User: Which surface of thioredoxin domain-containing protein 17 does this 81-residue minibinder cover?

Target: MPKRCRTPQVTGRAKRNRDRSYRRQRRLLDNVTLTEQQQQQDDDTMIGQQVQVLGYQELMQEVQKRSKQTLFVYFSGSKGADGTSWCPDCVEAEPVVQAELQNLPAGSTFIYCQVGDRPYWKDGNNEFRKELKVTSIPTLLKYGTSQQLVEKQCCQPELVRMLLTEEV

Starting binder: SERLRRYRRERRRLKRVLRLVKLFANDESALEALIEFGKTQPFASERFNAILAEAIRLAESGEFAKMSPEEQERFIDRVDQ

Modelled complex:
Amino acid sequence: MPKRCRTPQVTGRAKRNRDRSYRRQRRLLDNVTLTEQQQQQDDDTMIGQQVQVLGYQELMQEVQKRSKQTLFVYFSGSKGADGTSWCPDCVEAEPVVQAELQNLPAGSTFIYCQVGDRPYWKDGNNEFRKELKVTSIPTLLKYGTSQQLVEKQCCQPELVRMLLTEEV
Amino acid sequence: SERLRRYRRERRRLKRVLRLVKLFANDESALEALIEFGKTQPFASERFNAILAEAIRLAESGEFAKMSPEEQERFIDRVDQ
């Protein structure tokens, strides 16, 4: 099995044409993700970790690695080459959510999940809708629980902070 | 016990939500977001659900904002009863 640490190296005959956009986006994200993960690991043992993923498969891999941690997942429409998501509501919420990450609990992980492009998201059969029952974006979910913020709720810093800091 | 811990957690959460109702009383967008959040996050305690439902009705009608600060605090204090 090819390694999954950076880019998909799996050669699927029927998938090659569909994978071109993914590989470009993955390459861009790899540059950002590696820098952020290395800095987080090197600099800080008291703040929760932050991870970025592209698509459902990468999300589930990170979730499986962290089965005993508290996970917060932010679902956003994927970013294009200009670094901006196609989802205007996600663009509006992102700075609010990012600012509140200073309140991310130690030992927890925040996963920034780009769900895919607009056609994929609008397909009612996409994996996020079917498997995770995430039916709107932006969504900030305390993974494995019913606690979440959807759409405009993600724009309220007090609600984001409450979700991140509520004890279980 | 686990039941007592859950009750205390829910009590803290409900008080936090009710204080946000007070904070957002004159911010229609923020209040709408909070009301929708509350409707999708029920408590195990039916008493707490009833208090929240009443707060939502008062907020949607504008009646909560018309209460004096003292009346608002008395409403929130019902959580501790």
């Amino acid at each position: 099995m090819p390694k999954r640490c950076r880019t998909p190296q799996v050669t699927g005959r029927a998938k090659r044409n569909r994978d071109r956009s993914y590989r470009r986006q993955r390459r861009l994200l790899d540059n950002v993700t590696l820098t952020e993960q290395q800095q987080q690991q090197d600099d800080d043992t008291m703040i929760g970790q932050q991870v970025q993923v592209l698509g459902y498969q990468e999300l589930m891999q990170e979730v499986q690695k962290r089965s005993k941690q508290t996970l917060f997942v932010y679902f956003s429409g994927s970013k294009g080459a200009d670094g901006t998501s196609w989802c205007p509501d996600c663009v509006e919420a992102e700075p609010v959510v990012q600012a509140e990450l200073q309140n991310l609990p130690a030992g927890s992980t925040f996963i920034y999940c780009q769900v895919g492009d607009r056609p994929y998201w609008k397909d009612g059969n996409n994996e996020f809708r079917k498997e995770l029952k995430v039916t709107s974006i932006p969504t900030l979910l305390k993974y494995g629980t019913s606690q979440q913020l959807v759409e405009k709720q993600c724009c309220q810093p007090e609600l984001v902070r409450m979700l991140l800091t509520e004890e279980v | 016990s686990e039941r007592l811990r859950r009750y205390r957690r829910e009590r803290r959460r409900l008080k936090r939500v009710l204080r946000l109702v007070k904070l957002f009383a004159n911010d229609e967008s923020a209040l709408e977001a909070l009301i929708e959040f509350g409707k999708t996050q029920p408590f195990a305690s039916e008493r707490f659900n009833a208090i929240l439902a009443e707060a939502i009705r008062l907020a949607e009608s504008g009646e909560f904002a018309k209460m004096s600060p003292e009346e608002q605090e008395r409403f929130i204090d019902r959580v501790d009863q």

Reply: It covers a strand, a helical stretch and the tail at the target's C-terminal end. There, nonpolar Leu149, Leu159 and Met162 lie among glutamines and the acidic Glu158, Glu166 and Glu167. The binder's first helix brings arginines to the tail and nonpolar side chains to target Glu158 and Met162, while its second helix and the following loop reach target Gln153 and the strand. All structures and outcomes here are computed rather than measured, with changes in binding reflecting how a model rates each interface.

User: Should A30S go into the affinity-maturation round?

Reply: No; it is predicted to undermine binding. Ala30, in the binder's second helix, only grazes target Gln156, and serine's hydroxyl forms a hydrogen bond to it. That bond may not repay the cost of taking a polar group out of water. The starting design remains the incumbent, the best so far and the base for the next variant.

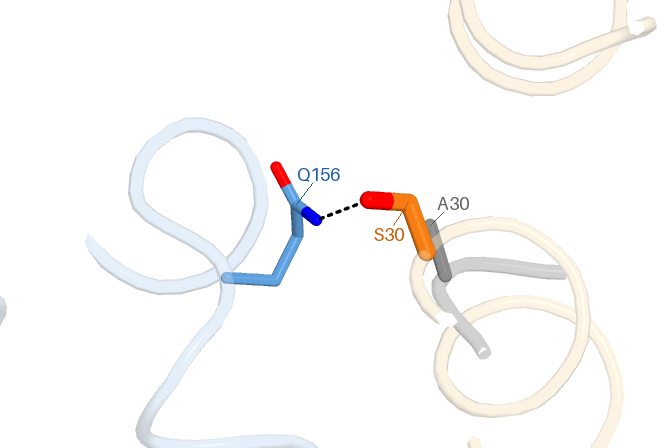
A30S beside target Gln156, with the old side chain gray, the new one orange and target residues blue. These views use one predicted model apiece and draw its polar contacts as dashes; a bond that most other predictions lack is treated as absent in the text.

User: Could R9Y weaken the interaction with the target?

Reply: Unlikely; predicted binding stays similar. Arg9, in the binder's first helix, rests against target Glu167 and Val168. Tyrosine keeps both, adds Glu166 and hydrogen-bonds to Gln147, while binder Arg12 gains a bond to the Glu167 backbone. The extra contacts bring no clear benefit, so the edit is left out.

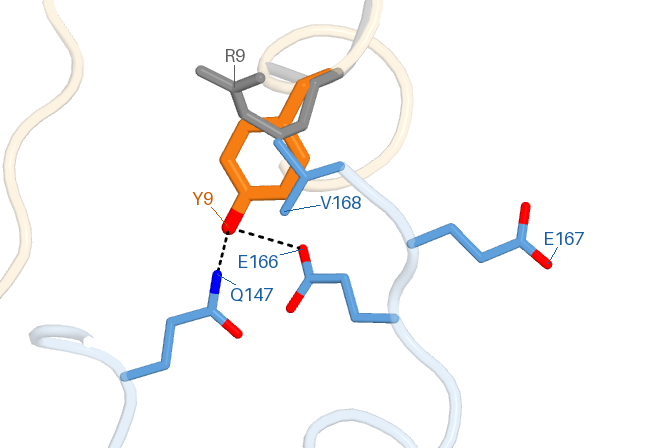
R9Y with target Gln147, Glu166, Glu167 and Val168, the old binder overlaid on the new pose.

User: Could you say whether R9K is favourable for binding?

Reply: It is predicted to be neutral. Lysine keeps the positive charge and the contact with target Val168 but leaves Glu167, which suggests that this contact is dispensable. The incumbent keeps Arg9.

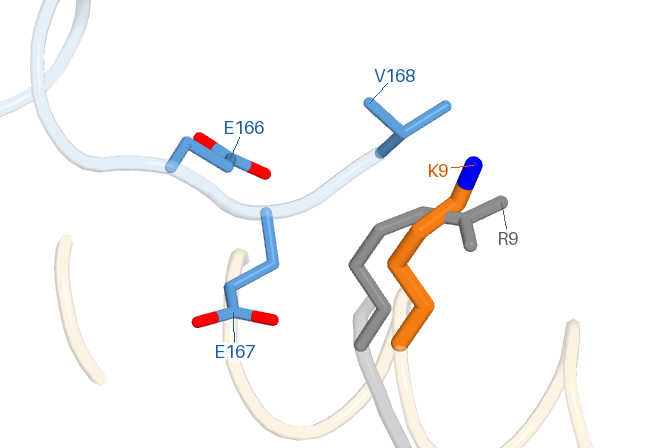
R9K near target Glu166, Glu167 and Val168.

User: Will the target be bound less tightly after V17F?

Reply: Yes, far less tightly in the prediction. Val17, in the binder's first helix, sits against target Met162, which phenylalanine hardly reaches. Binder Leu23, Phe37 and Gln41 also lose their respective contacts with target Glu158, Gln153 and Gln148. The ring probably fits poorly in valine's space and disturbs the surrounding interface, so valine stays.

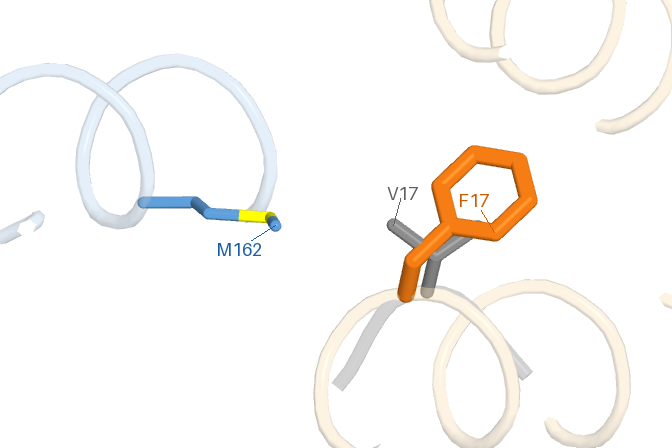
V17F beside target Met162.

User: Should E36S go into the affinity-maturation round?

Reply: Yes; it is predicted to boost binding. Glu36, in the binder's second helix, only brushes target Gln153, whereas serine hydrogen-bonds to it, as binder Thr40 now does too. Binder Ala33 moves from target Gln153 to Gln156, and binder Gln41 loses its bond to the Gln148 backbone. A short, neutral hydroxyl side chain plausibly suits the Gln153 amide better than a long, charged one. This variant becomes the incumbent.

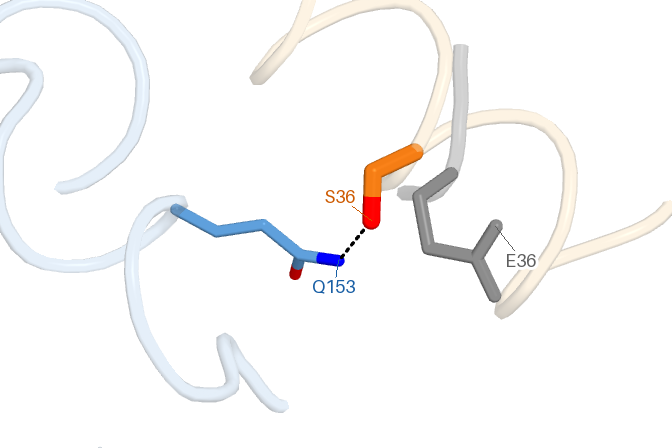
E36S beside target Gln153.

User: Could F37M weaken the interaction?

Reply: Yes, weaker binding is expected. From the binder's second helix, Phe37 touches target Leu149, Gln153, Leu159 and Met162. Methionine meets Gln147 and Leu163 instead, the binder shifts, and its Ser36 loses the bond to Gln153. A flexible chain, although nonpolar, apparently cannot replace the broad, rigid ring. The incumbent stands.

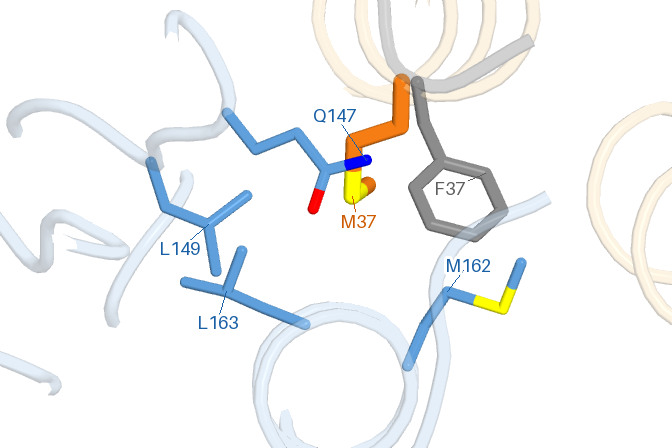
F37M with target Gln147, Leu149, Met162 and Leu163, the old binder overlaid on the new pose.

User: Is F37Q a favourable edit for binding?

Reply: No, it is predicted to be strongly unfavourable. Of the ring's target partners, glutamine retains only Met162. The binder repositions, and its Arg9, Arg13 and Val17 lose packing against target Val168, Glu166 and Met162, respectively. A polar amide is probably a poor match for this largely oily patch, so Phe37 stays.

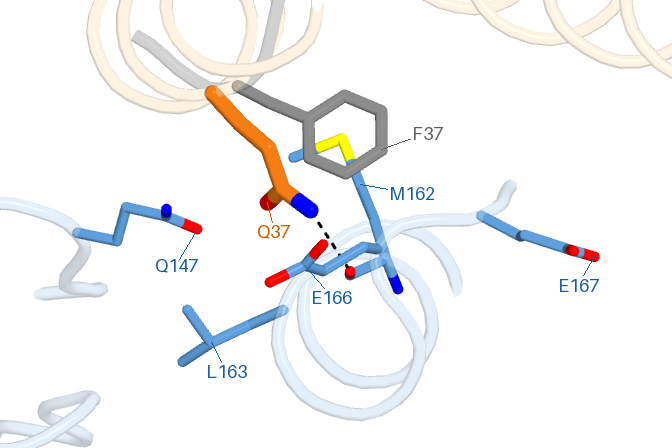
F37Q with target Gln147, Met162, Leu163, Glu166 and Glu167, the old binder overlaid on the new pose.

User: Will the target be bound less tightly after R12K?

Reply: No, about equally tightly, as modelled. Arg12, in the binder's first helix, forms a salt bridge with target Glu167 and a hydrogen bond to the Val168 backbone. Lysine keeps only the salt bridge, suggesting that positive charge is enough here. The incumbent is unchanged.

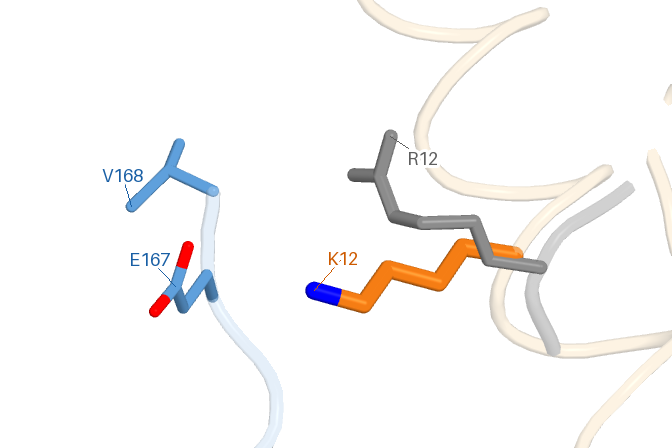
R12K near target Glu167 and Val168.

User: Should T40Y go into the affinity-maturation round?

Reply: No; it lowers predicted binding and is dropped. Thr40, in the binder's second helix, hydrogen-bonds to target Gln153, while tyrosine lies against Ser146 in an altered pose. Binder Ser36 and Phe37 lose Gln153 as well. The large ring seems to disrupt the cluster around that glutamine, despite new packing by binder Leu20 and Phe24.

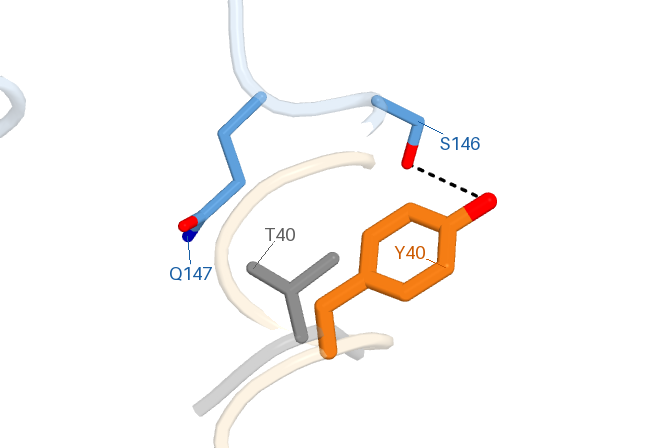
T40Y with target Ser146 and Gln147, the old binder overlaid on the new pose.

User: Could A33K weaken the interaction?

Reply: Yes, it is predicted to weaken it greatly. In the incumbent, Ala33 of the second helix nestles against target Gln156. The lysine variant cannot be placed reliably on the target, so its contacts offer no explanation. A long, charged side chain may simply lack room. Alanine is retained.

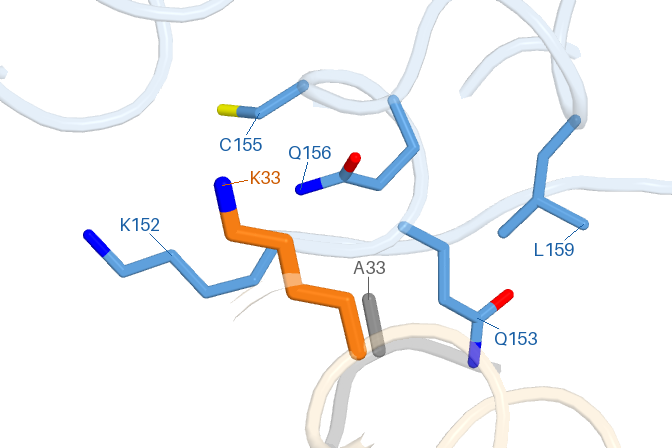
A33K with target Lys152, Gln153, Cys155, Gln156 and Leu159, the variant overlaid on the incumbent's pose.

User: Could you say whether P42K is favourable for binding?

Reply: Yes, it is predicted to be favourable. Neither proline nor lysine at this binder loop position holds a consistent target contact. Elsewhere, binder Gln41 gains a hydrogen bond to target Gln147, binder Arg13 shifts its packing from Glu166 to Gln147, binder Ala33 returns from Gln156 to Gln153, and binder Phe37 leaves Leu159. Removing proline's backbone constraint may let the loop settle differently, though no direct contact explains the gain. The new incumbent carries E36S/P42K.

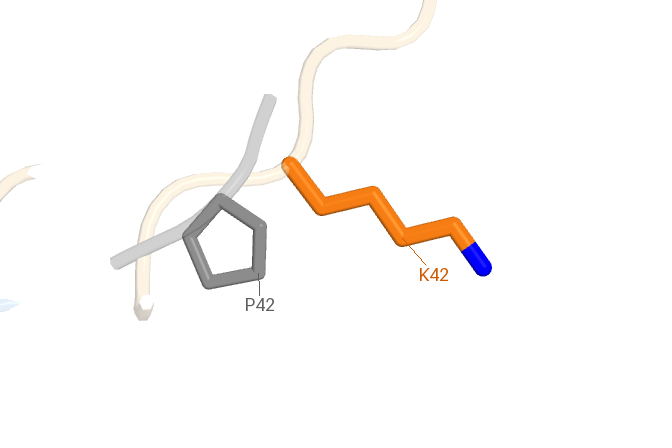
P42K, with no target residue close enough to be drawn.

User: Will the target be bound less tightly after L23Y?

Reply: Yes, less tightly, by prediction. Leu23, in the binder's first helix, leans on target Glu158, whereas tyrosine finds no lasting partner. Leucine may fit better along the nonpolar stem of that glutamate. Binder Phe37 regains target Leu159, apparently without making up the loss, and the edit is set aside.

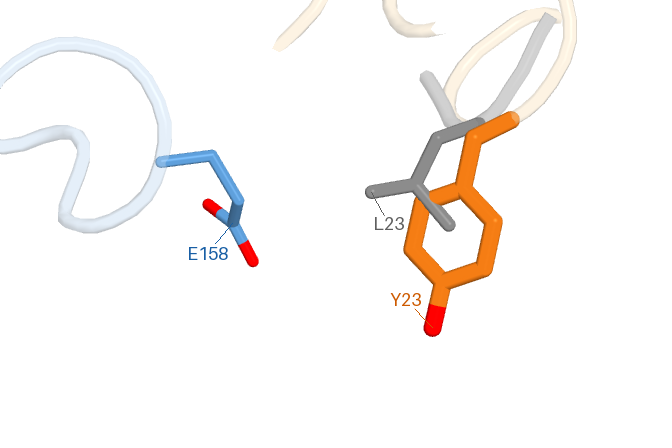
L23Y beside target Glu158.

User: Should F24W go into the affinity-maturation round?

Reply: No; it is expected to undermine binding severely. Phe24, in the binder's first helix, contacts target Glu158, and tryptophan adds Gln156 and Leu159. However, binder Leu23 loses Glu158, and binder Arg13 and Gln41 both lose target Gln147. The bigger ring may make its contacts at the expense of the wider fit. Phe24 stays.

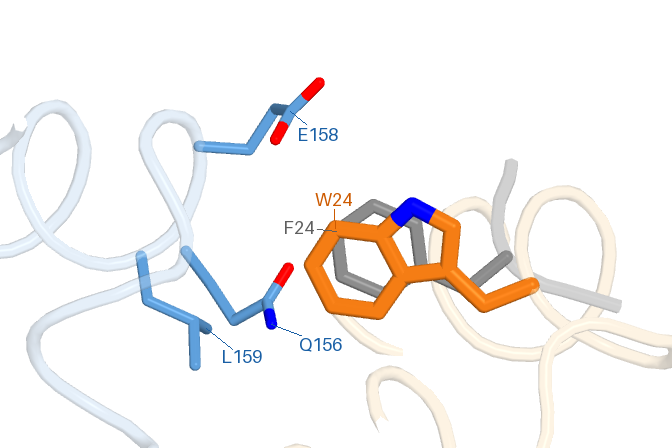
F24W among target Gln156, Glu158 and Leu159.

User: Could S29N weaken the interaction?

Reply: Unlikely; modelled binding is much the same. Ser29, in the binder's second helix, only skims target Gln156, and asparagine does likewise. Both small polar residues seem to sit at the rim of the interface, and the incumbent holds.

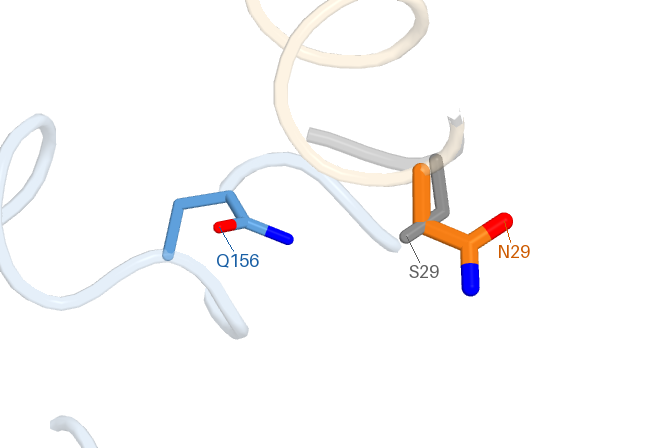
S29N near target Gln156.

User: Is R16V a favourable edit for binding?

Reply: No, the prediction is unfavourable. Arg16, in the binder's first helix, lies along target Met162 and hydrogen-bonds to its backbone and to Thr165. Valine preserves the packing, but its side chain cannot form either bond, and binder Arg12 loses its salt bridge to target Glu167. Arginine's reach and polar tip probably both matter, and it is kept.

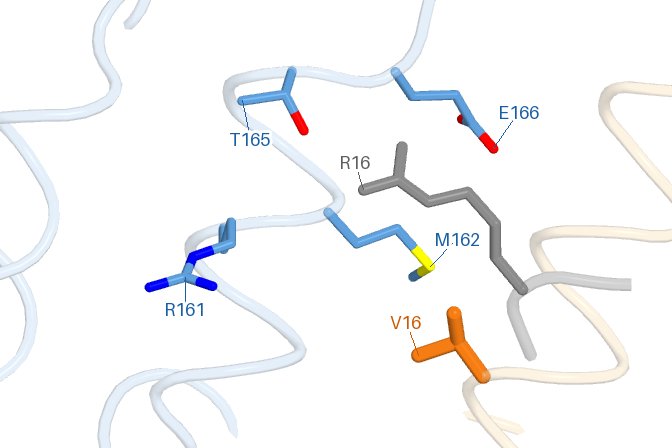
R16V with target Arg161, Met162, Thr165 and Glu166.

User: Will the target be bound less tightly after S29D?

Reply: No, computed binding is about equally tight. Like serine, aspartate at binder position 29 makes only glancing contact with target Gln156. Even a negative charge seems tolerated there, but the edit is not carried forward.

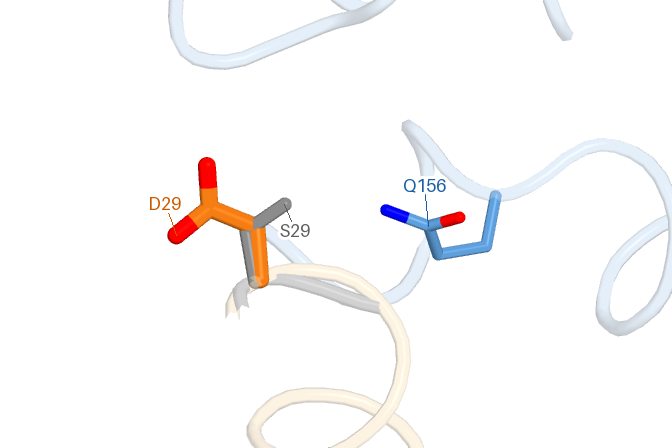
S29D near target Gln156.

User: Should F37T go into the affinity-maturation round?

Reply: No; predicted binding falls sharply. The incumbent's Phe37 spans target Leu149, Gln153 and Met162, while threonine reaches only Met162. The binder moves, and its Arg12, Arg13 and Arg16 lose, respectively, the Glu167 salt bridge and packing against Gln147 and Met162. Threonine is probably too small and polar to fill the ring's place, so the edit is rejected.

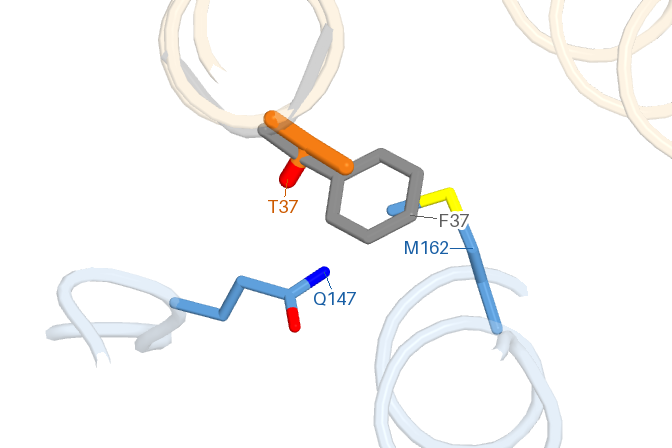
F37T with target Gln147 and Met162, the old binder overlaid on the new pose.

User: Could A33W weaken the interaction?

Reply: Yes, the prediction is weaker binding. Binder Ala33 touches target Gln153. Tryptophan also reaches Leu149, Leu159, Met162 and Leu163 and hydrogen-bonds to the Gln148 backbone. But the pose changes, separating binder Arg12, Arg13 and Val17 from target Glu167, Gln147 and Met162. Together with the lysine variant, this suggests that the incumbent's pose leaves little room at position 33. Alanine stays.

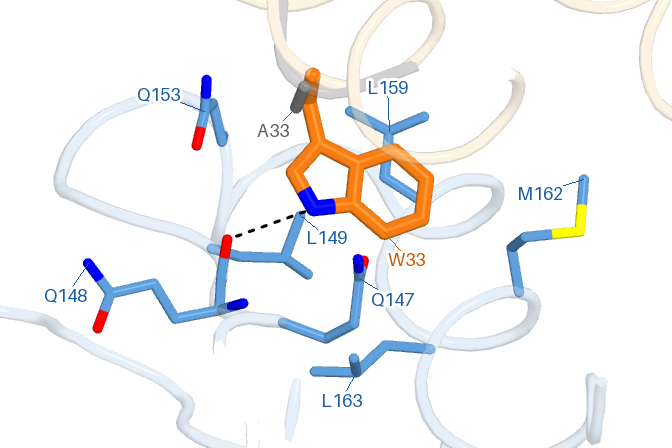
A33W with target Gln147, Gln148, Leu149, Gln153, Leu159, Met162 and Leu163, the old binder overlaid on the new pose.

User: Which design is best overall?

Reply: The E36S/P42K variant, which has a confidently modelled interface and far better predicted binding than the start.

Its sequence: SERLRRYRRERRRLKRVLRLVKLFANDESALEALISFGKTQKFASERFNAILAEAIRLAESGEFAKMSPEEQERFIDRVDQ

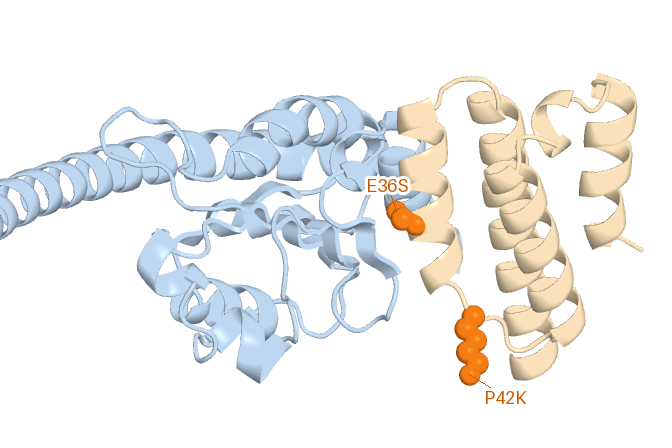
The final complex, with the target pale blue, the binder pale orange and the E36S/P42K side chains as orange spheres.

User: What does this target want from a binder?

Reply: The predictions favour a close-fitting nonpolar centre. Binder Phe37 covers target Leu149, Gln153 and Met162, a compact Val17 meets Met162, and binder Leu20, Leu23 and Phe24 line target Glu158. Toward the target's tail they favour long, basic side chains: arginine or lysine at binder position 12 for Glu167, Arg13 for Glu166, and Arg16 for hydrogen bonds to Met162 and Thr165. Near target Gln153 and Gln156 they prefer small binder residues, with alanine at 30 and 33, serine at 36 and threonine at 40. In the binder's loop, lysine is preferred to proline at 42, with neighbouring Gln41 bonding to target Gln147. Binder positions 9 and 29 tolerate the edits tried.

The predictions argue against adding bulk at binder positions 17, 23, 24, 33 or 40, replacing the ring at 37 with a flexible or polar side chain, and trading Arg16 for a short nonpolar one. Extra contacts at one position can come with weaker predicted binding when established contacts elsewhere are lost.